# Designing a minibinder for a Slackia zinc-ribbon protein

The target is a zinc-ribbon domain-containing protein from Slackia, and the sequence used may be just one domain of it.

Target sequence: MCPRFRFGSKRPDVARQLDPELNGGLRAEDLHAHAGAMVWWRGPCDHVWREKASMRSTRVDDSCPYCKNRKLLRGFIDLATTHPDIAAMWYPRMNKRLKPTGVQAVSRKLAWWRGACGHVYRMTVRDRVRAKPGYCPYCSGRKRPERPTRLD

Starting binder, 81 residues: QNQDEDDEDYYLIYLLEVGDDTPLFEIRKGKKKRFRFKFKGSKKEFIELYREFAEKGGSEEAMREVLREHPNLELLEEYVQ

Co-folded model of the target and the binder:
């Protein structure tokens, strides 16, 4: 094979992302840059995906597909963009790394909220979006506070 | 519970390709691909479409209704599960 058609020669910048264990020891120097077969990749983000070598070698944006979707989600269809009033109830201190810019309104991930009542409670994002704006499980009498609502 | 307790078994929209006028989207239920479509329209129009989907509960029925009826959507694939 002509060296200029070896994936490792054409795209040395991402060659290390070809996962050797998932690909049975396949090396970038032995992979044709225009191969149509699906192979496994591992990004610096530690995400793993299958993609054709031909697509990998030619695409303009080399981002991991999962990280790219999170970047493109932000400012487009993230909760903070689509439902800013719901995102305003987000209680960041209890949500650690999870942010309203990192979820969609239909997400079933549990998140911590603080309503106008001052209570802090846990609901899925989807349920919070579908609930009445003033709904709070403690004001409705369904739950007792797990922590004082005036923490901090 | 499994290691992916933050993995959610519901429909999410993923942007696969950024296009000038026709970005490519894919809808997944967890890790399973369900629909792939293109949208031709403004960002504001897409956000309004997404709000309708989300307020209907983000169900498969809500997604099919939106995908079939919206004039700016081109449904490319529907994956059978």
């Amino acid at each position: 094979m002509c060296p200029r058609f070896r994936f490792g020669s054409k795209r040395p910048d991402v060659a290390r992302q070809l996962d050797p264990e998932l690909n049975g020891g396949l090396r970038a120097e032995d992979l044709h840059a225009h191969a149509g077969a699906m192979v496994w990749w591992r990004g610096p983000c530690d995400h793993v995906w299958r993609e054709k070598a031909s697509m990998r070698s030619t695409r303009v944006d080399d981002s991991c597909p999962y990280c790219k979707n999170r970047k493109l989600l932000r400012g487009f269809i993230d909760l903070a963009t689509t439902h800013p009033d719901i995102a305003a109830m987000w209680y960041p201190r209890m949500n650690k790394r999870l942010k309203p810019t990192g979820v969609q309104a239909v997400s079933r991930k549990l998140a911590w909220w603080r309503g106008a009542c001052g209570h802090v409670y846990r609901m899925t994002v989807r349920d919070r979006v579908r609930a009445k704006p003033g709904y709070c499980p403690y004001c409705s009498g369904r739950k007792r506070p797990e922590r004082p609502t005036r923490l901090d | 519970q499994n290691q992916d307790e933050d993995d959610e078994d519901y429909y999410l929209i993923y942007l696969l390709e950024v296009g000038d006028d026709t970005p490519l989207f894919e809808i997944r239920k967890g890790k399973k691909k369900r629909f792939r479509f293109k949208f031709k329209g403004s960002k504001k129009e897409f956000i309004e479409l997404y709000r309708e989907f989300a307020e209907k509960g983000g169900s498969e029925e809500a997604m099919r209704e939106v995908l079939r009826e919206h004039p700016n959507l081109e449904l490319l694939e529907e994956y059978v599960q």

The site combines short helices with loops, including target residues Leu72, Phe76, Ile77 and Thr82 and the stretch from Gln104 to Arg108. All structures and binding effects here are computational predictions, not measurements.

Each variant is made from the incumbent, the best design so far, and compared with it. Mutated residues belong to the binder, and the partners they touch belong to the target.

## The first strand and the interface edges

How does Asp9→Asn/Lys43→Thr/Arg51→Lys rate as a modification? Asp9's backbone hydrogen-bonds to Arg108. Lys43 bonds to the Gly75 backbone and lies against Phe76, while Arg51 bonds to the Thr82 backbone and contacts Thr82 and His83.

Prediction: Harmful, most likely. No reliable binding mode emerges. The shorter side chains at 43 and 51 may miss their backbone partners, but no mutation can be singled out. The starting design remains the incumbent.

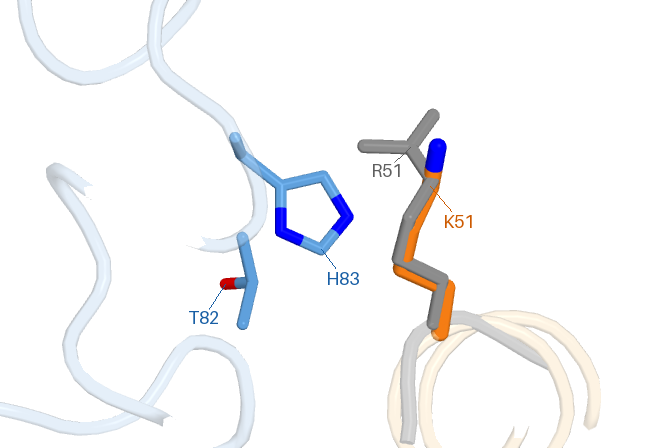
Arg51→Lys, overlaid on the earlier pose near Thr82 and His83, with the old side chain gray, the new one orange and target residues blue. Throughout, dashed lines are the polar contacts of just the one model drawn; a bond that most other predictions lack is treated as absent in the text.

Does Leu15→Tyr enhance binding? In the first strand, Leu15 touches Leu72 and makes a backbone hydrogen bond to Asn69.

Prediction: Yes, greatly, and it becomes the incumbent. The binder shifts, setting Tyr15 against the target's His47 and Tyr66, while binder Asp9 gains hydrogen bonds to Ser107 and the Arg108 backbone. The benefit may come from this new seating as much as from the ring.

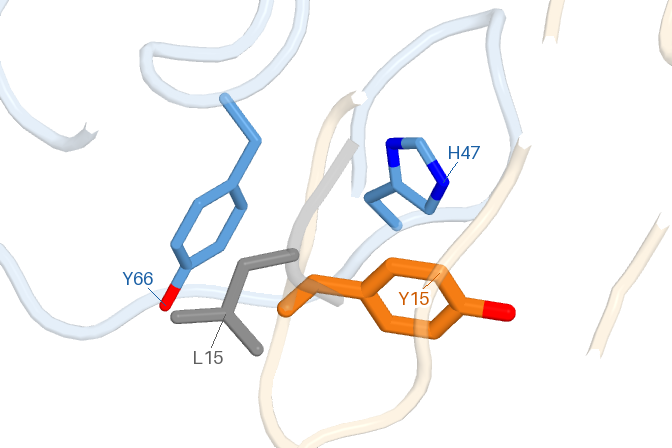
Leu15→Tyr beside His47 and Tyr66, with the old binder overlaid on the new pose.

Weaker or stronger: the binder with Gly57→Asp? This loop glycine hydrogen-bonds through its backbone to Arg126.

Prediction: Much weaker. Asp57 only grazes Arg130, the Arg126 bond disappears, and the binder moves off target His47. Although acid suits arginine, this loop may need a backbone shape that glycine adopts more easily.

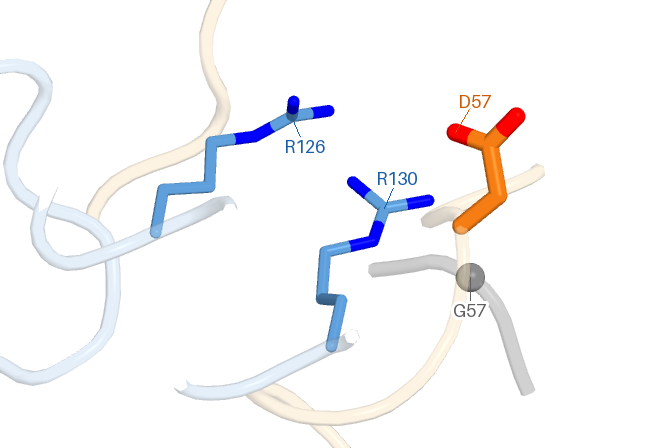
Gly57→Asp near Arg126 and Arg130, with the old binder overlaid on the new pose.

Would Tyr15→Leu/Pro23→Ile/Lys56→Arg be a gain or a loss? Tyr15 rests on the target's His47 and Tyr66, second-strand Pro23 has no stable partner, and helical Lys56 brushes Arg130.

Prediction: A gain, and all three are carried forward. The binder shifts again. Leu15 regains its Asn69 backbone bond and nestles among Leu72, Leu73, Phe76 and Ile77. Ile23 reaches Phe76, while Arg56 makes no lasting contact. Fuller coverage of this hydrophobic patch plausibly helps. Since tyrosine beat leucine earlier, the preference at 15 may depend on its surroundings.

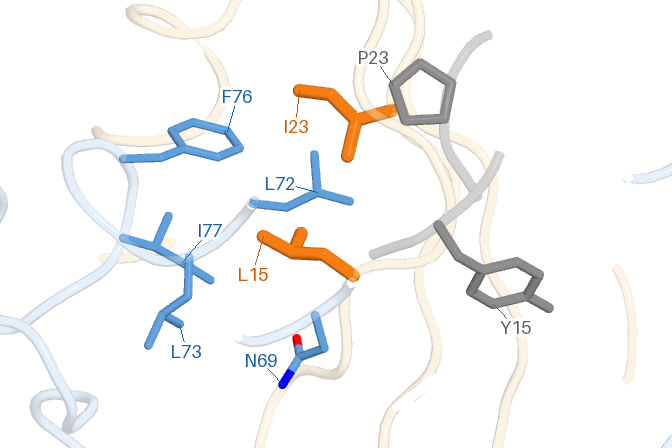
Tyr15→Leu/Pro23→Ile with Asn69, Leu72, Leu73, Phe76 and Ile77, the old binder overlaid on the new pose.

## The helix face and its surroundings

Is the interaction likely to be reinforced by Phe53→Trp? Phe53, in the first helix, leans on Val106.

Prediction: No, likely left as is. Trp53 touches the same valine, so the larger ring seems to fit without adding anything. The incumbent keeps Phe53.

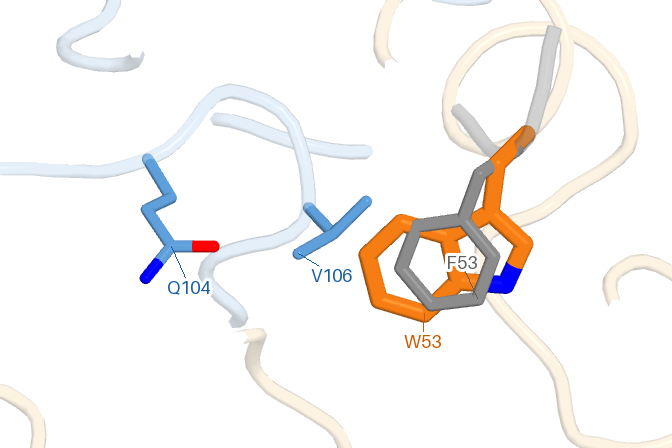
Phe53→Trp beside Gln104 and Val106.

How does Asp4→Arg/Glu17→Ala/Tyr50→Met rate? Asp4 has no regular partner, and Glu17 forms a salt bridge with Lys68. Tyr50 contacts Ile77, Thr82, Gln104 and Val106, hydrogen-bonding to Gln104 and the Ala105 backbone.

Prediction: Very harmful, most likely. In a shifted pose, Arg4 remains free, Ala17 meets Trp40, and Met50 retains only Ile77. Losing the salt bridge, the broadly packed ring, or both could explain this.

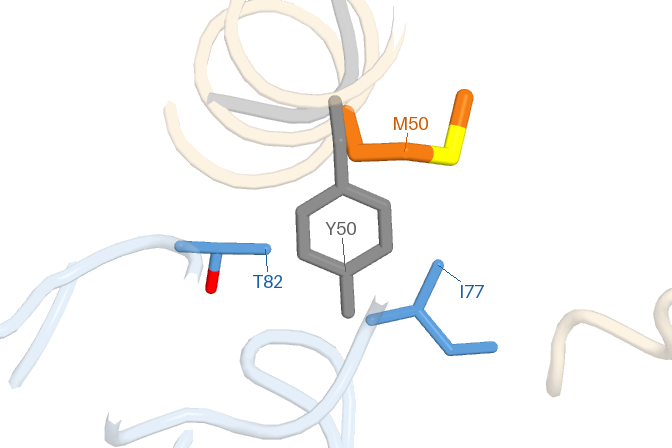
Tyr50→Met near Ile77 and Thr82, with the old binder overlaid on the new pose.

Does Thr22→Glu enhance binding? Thr22, in the second strand, makes no consistent target contact.

Prediction: No, binding is essentially unaltered. Glu22 also finds no partner, so its charge probably faces solvent. The incumbent stands.

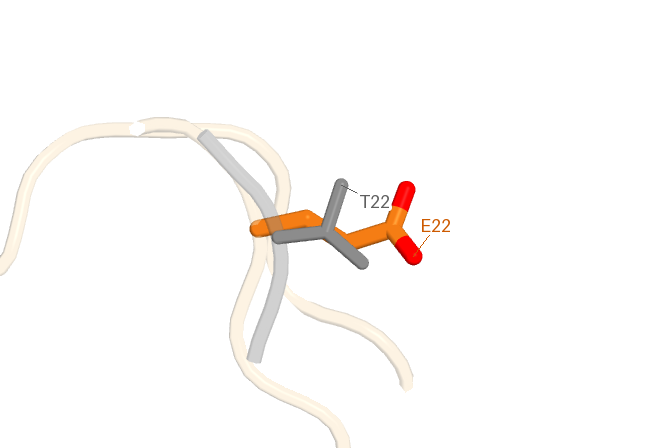
Thr22→Glu, with no target residue close enough to show.

Weaker or stronger: the binder with Asp9→Asn alone? In its loop, Asp9 touches Ser107 and Lys109 and hydrogen-bonds to Ser107 and the backbones of Arg108 and Lys109.

Prediction: Neither. Asn9 merely skims Arg108, so those bonds appear dispensable here, perhaps because exposed polar groups bond to water about as well. Asp9 stays.

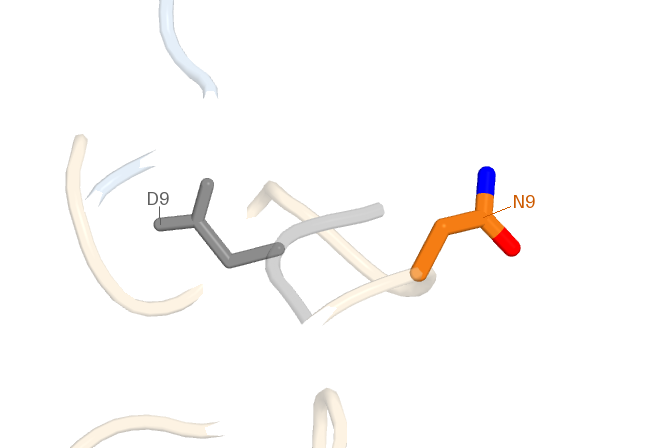
Asp9→Asn, with the old binder overlaid on the new pose and no target residue close enough to show.

Would Gln1→Met/Glu17→Tyr/Phe53→Leu be a gain or a loss? Gln1 grazes Arg97, Glu17 pairs with Lys68, and Phe53 covers Val106.

Prediction: A large loss. Met1 and Leu53 have no stable contacts, and Tyr17 only brushes Trp40. The binder moves, breaking Gly57's bond to Arg126. Both variants lacking Glu17 fare badly, which suggests its salt bridge matters, though both carry other mutations.

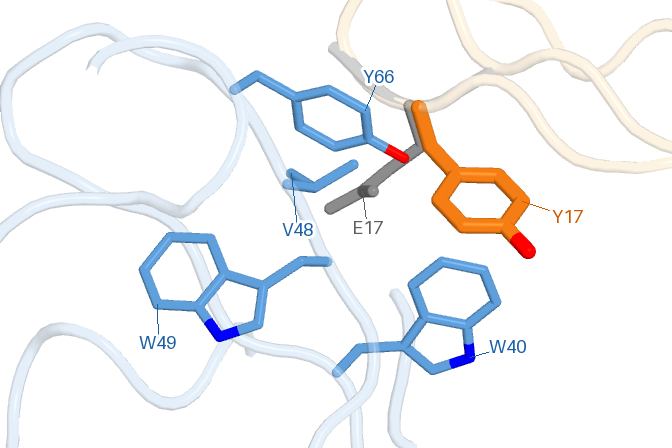
Glu17→Tyr near Trp40, Val48, Trp49 and Tyr66 of the target, with the old binder overlaid on the new pose.

Is the interaction likely to be reinforced by Gln3→Val? Near the binder's N-terminus, Gln3 lightly touches Lys109.

Prediction: No, likely about the same. Val3 meets Leu98, but a small contact from a presumably mobile tail may be worth little. The incumbent is unchanged.

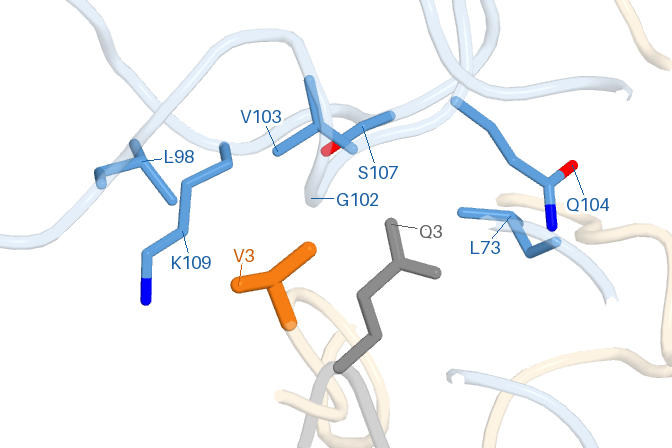
Gln3→Val with nearby target residues including Leu98, Val103 and Lys109.

## Aromatic side chains of the strand and helix

How does Tyr14→Phe/Leu16→Ile/Tyr50→Phe rate? Tyr14 lies against Pro65, Tyr66 and Asn69, hydrogen-bonding to the backbones of the first two. Leu16's backbone bonds to Lys68. Tyr50 sits among Ile77, Thr82, Gln104 and Val106, bonding to Gln104 and Ala105.

Prediction: Beneficial, most likely, and this becomes the incumbent. Phe14 keeps the same packing partners, Ile16 keeps the backbone bond, and Phe50 contacts Ile77, Thr82, Ala105 and Val106. Binder Tyr10 gains a backbone bond to Arg108. The rings may settle better without hydroxyls to accommodate, but this variant cannot apportion the credit.

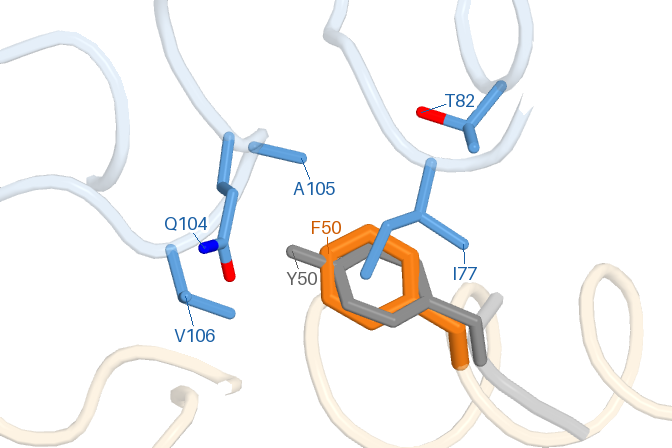
Tyr50→Phe among Ile77, Thr82, Gln104, Ala105 and Val106.

Does Tyr11→Glu enhance binding? Tyr11, in the first strand, has only glancing contact with Val106 and Arg108.

Prediction: No, it reduces binding sharply. Glu11 just reaches Gln104, and the binder shifts, losing the bonds from its Asp9 to Ser107 and its Tyr10 to Arg108. Tyrosine's slight contacts do not explain so large a drop; it may support the strand itself.

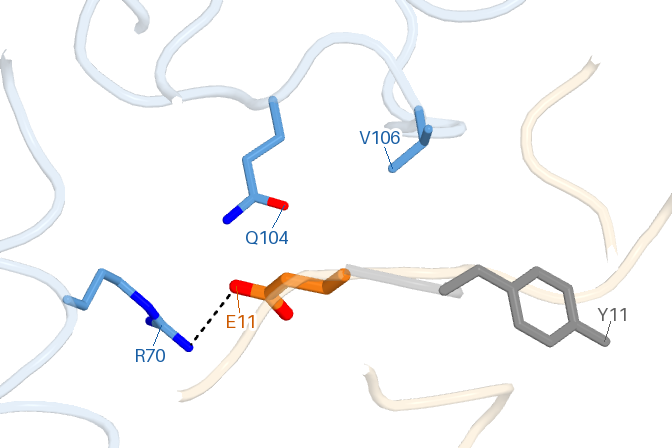
Tyr11→Glu near Arg70, Gln104 and Val106, with the old binder overlaid on the new pose.

Weaker or stronger: the binder with Phe46→Leu? From the first helix, Phe46 presses against Phe76 and Ile77.

Prediction: Much weaker. Leu46 keeps Phe76 but loses Ile77, and binder Asp9 lets go of Ser107 and Arg108. New helix contacts with Thr82 and Ala105 do not compensate. Leucine is probably too small to span the patch.

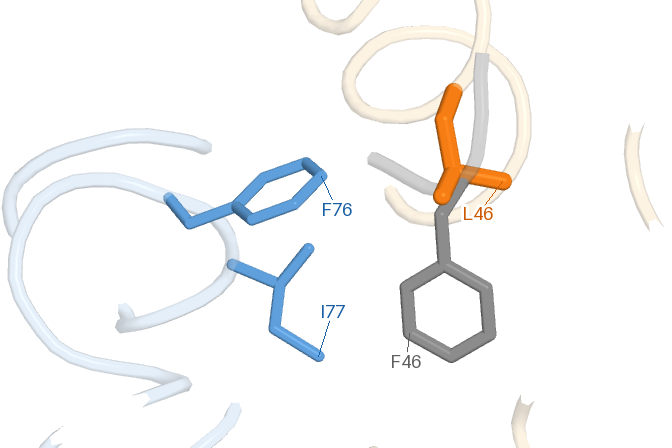
Phe46→Leu beside Phe76 and Ile77.

Would Gln1→Met/Phe50→Tyr/Ala54→Thr be a gain or a loss? Gln1 has no stable partner, and Phe50 contacts Ile77, Thr82, Ala105 and Val106. Helical Ala54 skims His83, Ala105, Val106 and Arg130.

Prediction: A loss. Met1 stays free. Tyr50 regains the Ala105 backbone bond but leaves Val106, which Thr54 now touches. The added hydroxyl or the branched threonine may crowd this corner.

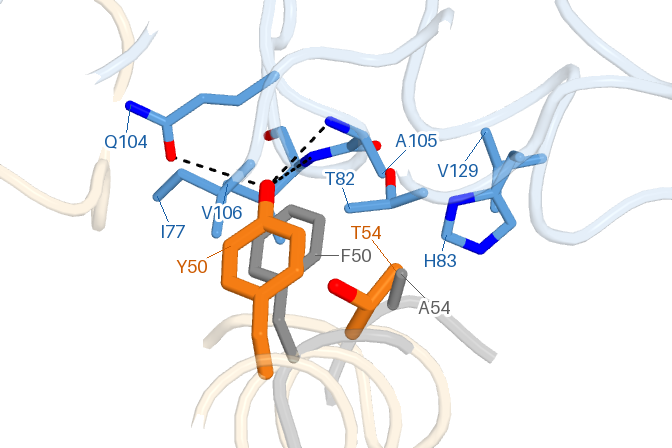
Phe50→Tyr/Ala54→Thr with target residues including Ile77, Thr82, Ala105 and Val106.

## Around Thr82 and Tyr66 of the target

Is the interaction likely to be reinforced by Gln3→Arg/Arg51→Glu/Glu55→Tyr? Gln3 now rests on Tyr66. Arg51 bonds to the Thr82 backbone and touches His83, and Glu55's backbone bonds to Arg130.

Prediction: No, likely severely undermined. No dependable complex is found. Glutamate cannot donate arginine's hydrogen bond, and both variants replacing Arg51 lack a clear pose, though neither isolates it.

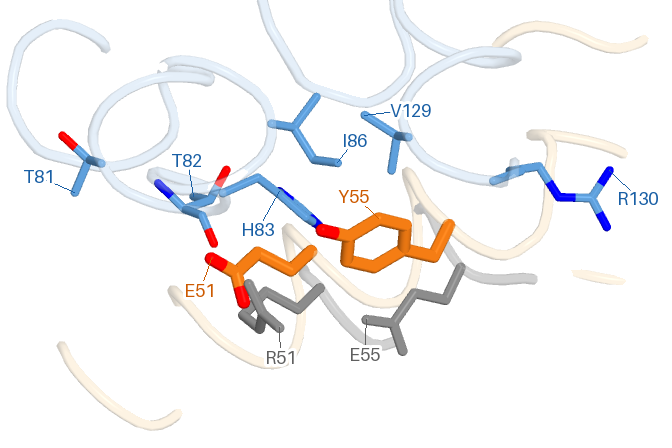
Glu55→Tyr/Arg51→Glu, overlaid on the earlier pose near Thr82, His83 and Arg130.

How does Phe14→Tyr rate? Phe14 lies against Pro65, Tyr66 and Asn69.

Prediction: Harmful, most likely. Tyr14 bonds to the Pro65 backbone but retains packing only with Asn69. The binder also loses backbone bonds from its Tyr10 to Arg108 and its Ile16 to Lys68. This single mutation supports phenylalanine at 14, perhaps because satisfying the hydroxyl pulls the strand out of line.

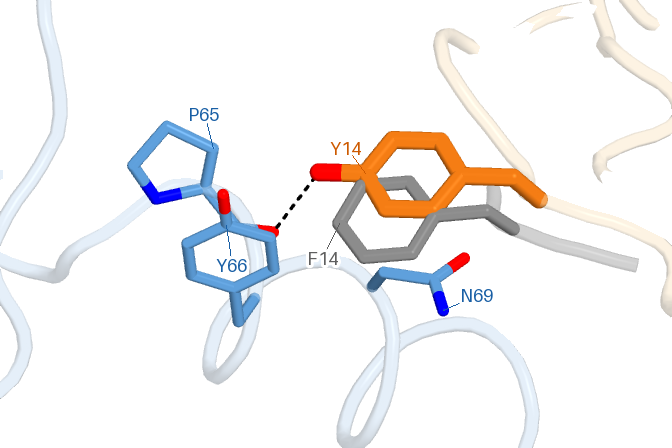
Phe14→Tyr beside Pro65, Tyr66 and Asn69.

Does Gln3→Ile/Ile47→Phe/Arg56→His enhance binding? Gln3 touches Tyr66, helical Ile47 contacts Phe76, and Arg56 grazes Arg130.

Prediction: No, it reduces binding. Ile3 brushes target Val48, His56 has no lasting partner, and Phe47 trades Phe76 for Thr82. Binder Asp9 also loses Ser107 and Arg108. Less coverage of Phe76 is one possible cause, and the incumbent stays.

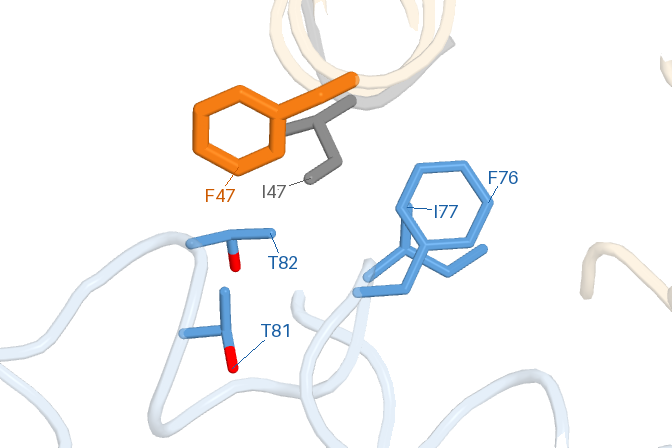
Ile47→Phe near Phe76, Ile77, Thr81 and Thr82.

## What the target asks of a binder

The best design overall carries Tyr14→Phe/Leu16→Ile/Pro23→Ile/Tyr50→Phe/Lys56→Arg. It is predicted to bind far better than the start, through a confidently modelled interface.

Final sequence: QNQDEDDEDYYLIFLIEVGDDTILFEIRKGKKKRFRFKFKGSKKEFIELFREFAERGGSEEAMREVLREHPNLELLEEYVQ

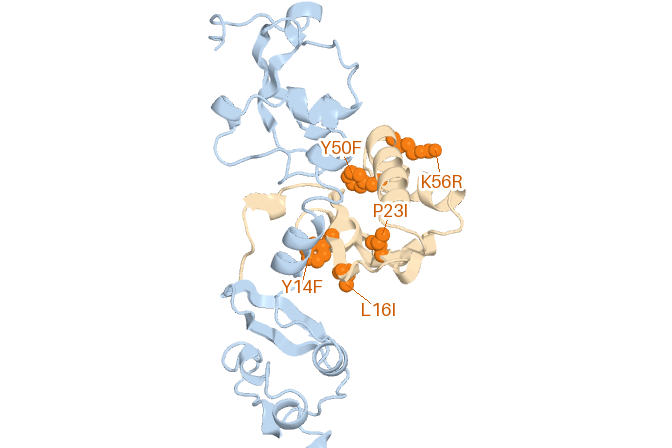
The final complex, with the target pale blue, the binder pale orange and side chains that differ from the start as orange spheres.

The predictions favor hydrophobic coverage of the target's Leu72, Leu73, Phe76 and Ile77, supplied by binder Ile13, Leu15, Val18, Ile23, Phe46 and Ile47. Position 15 depends on context, since tyrosine does well in another pose. Phenylalanine is preferred over leucine at 46 and over tyrosine at 14. Less certainly, binder positions 50 and 53 suit aromatic rings facing Val106: phenylalanine at 50, and phenylalanine or tryptophan at 53.

Around this core, the favored design hydrogen-bonds its strand backbone to the target's Lys68, Asn69 and Gln104 and keeps its own Tyr11 and Gly57. Binder Glu17, pairing with Lys68, and Arg51, reaching Thr82, also look worth keeping, on evidence from combined mutations only.

The tested substitutions at binder positions 3, 9 and 22 make little predicted difference on their own. The predictions argue against acids at 11 or 57, shrinking the ring at 46, and adding a hydroxyl at 14 at the expense of packing.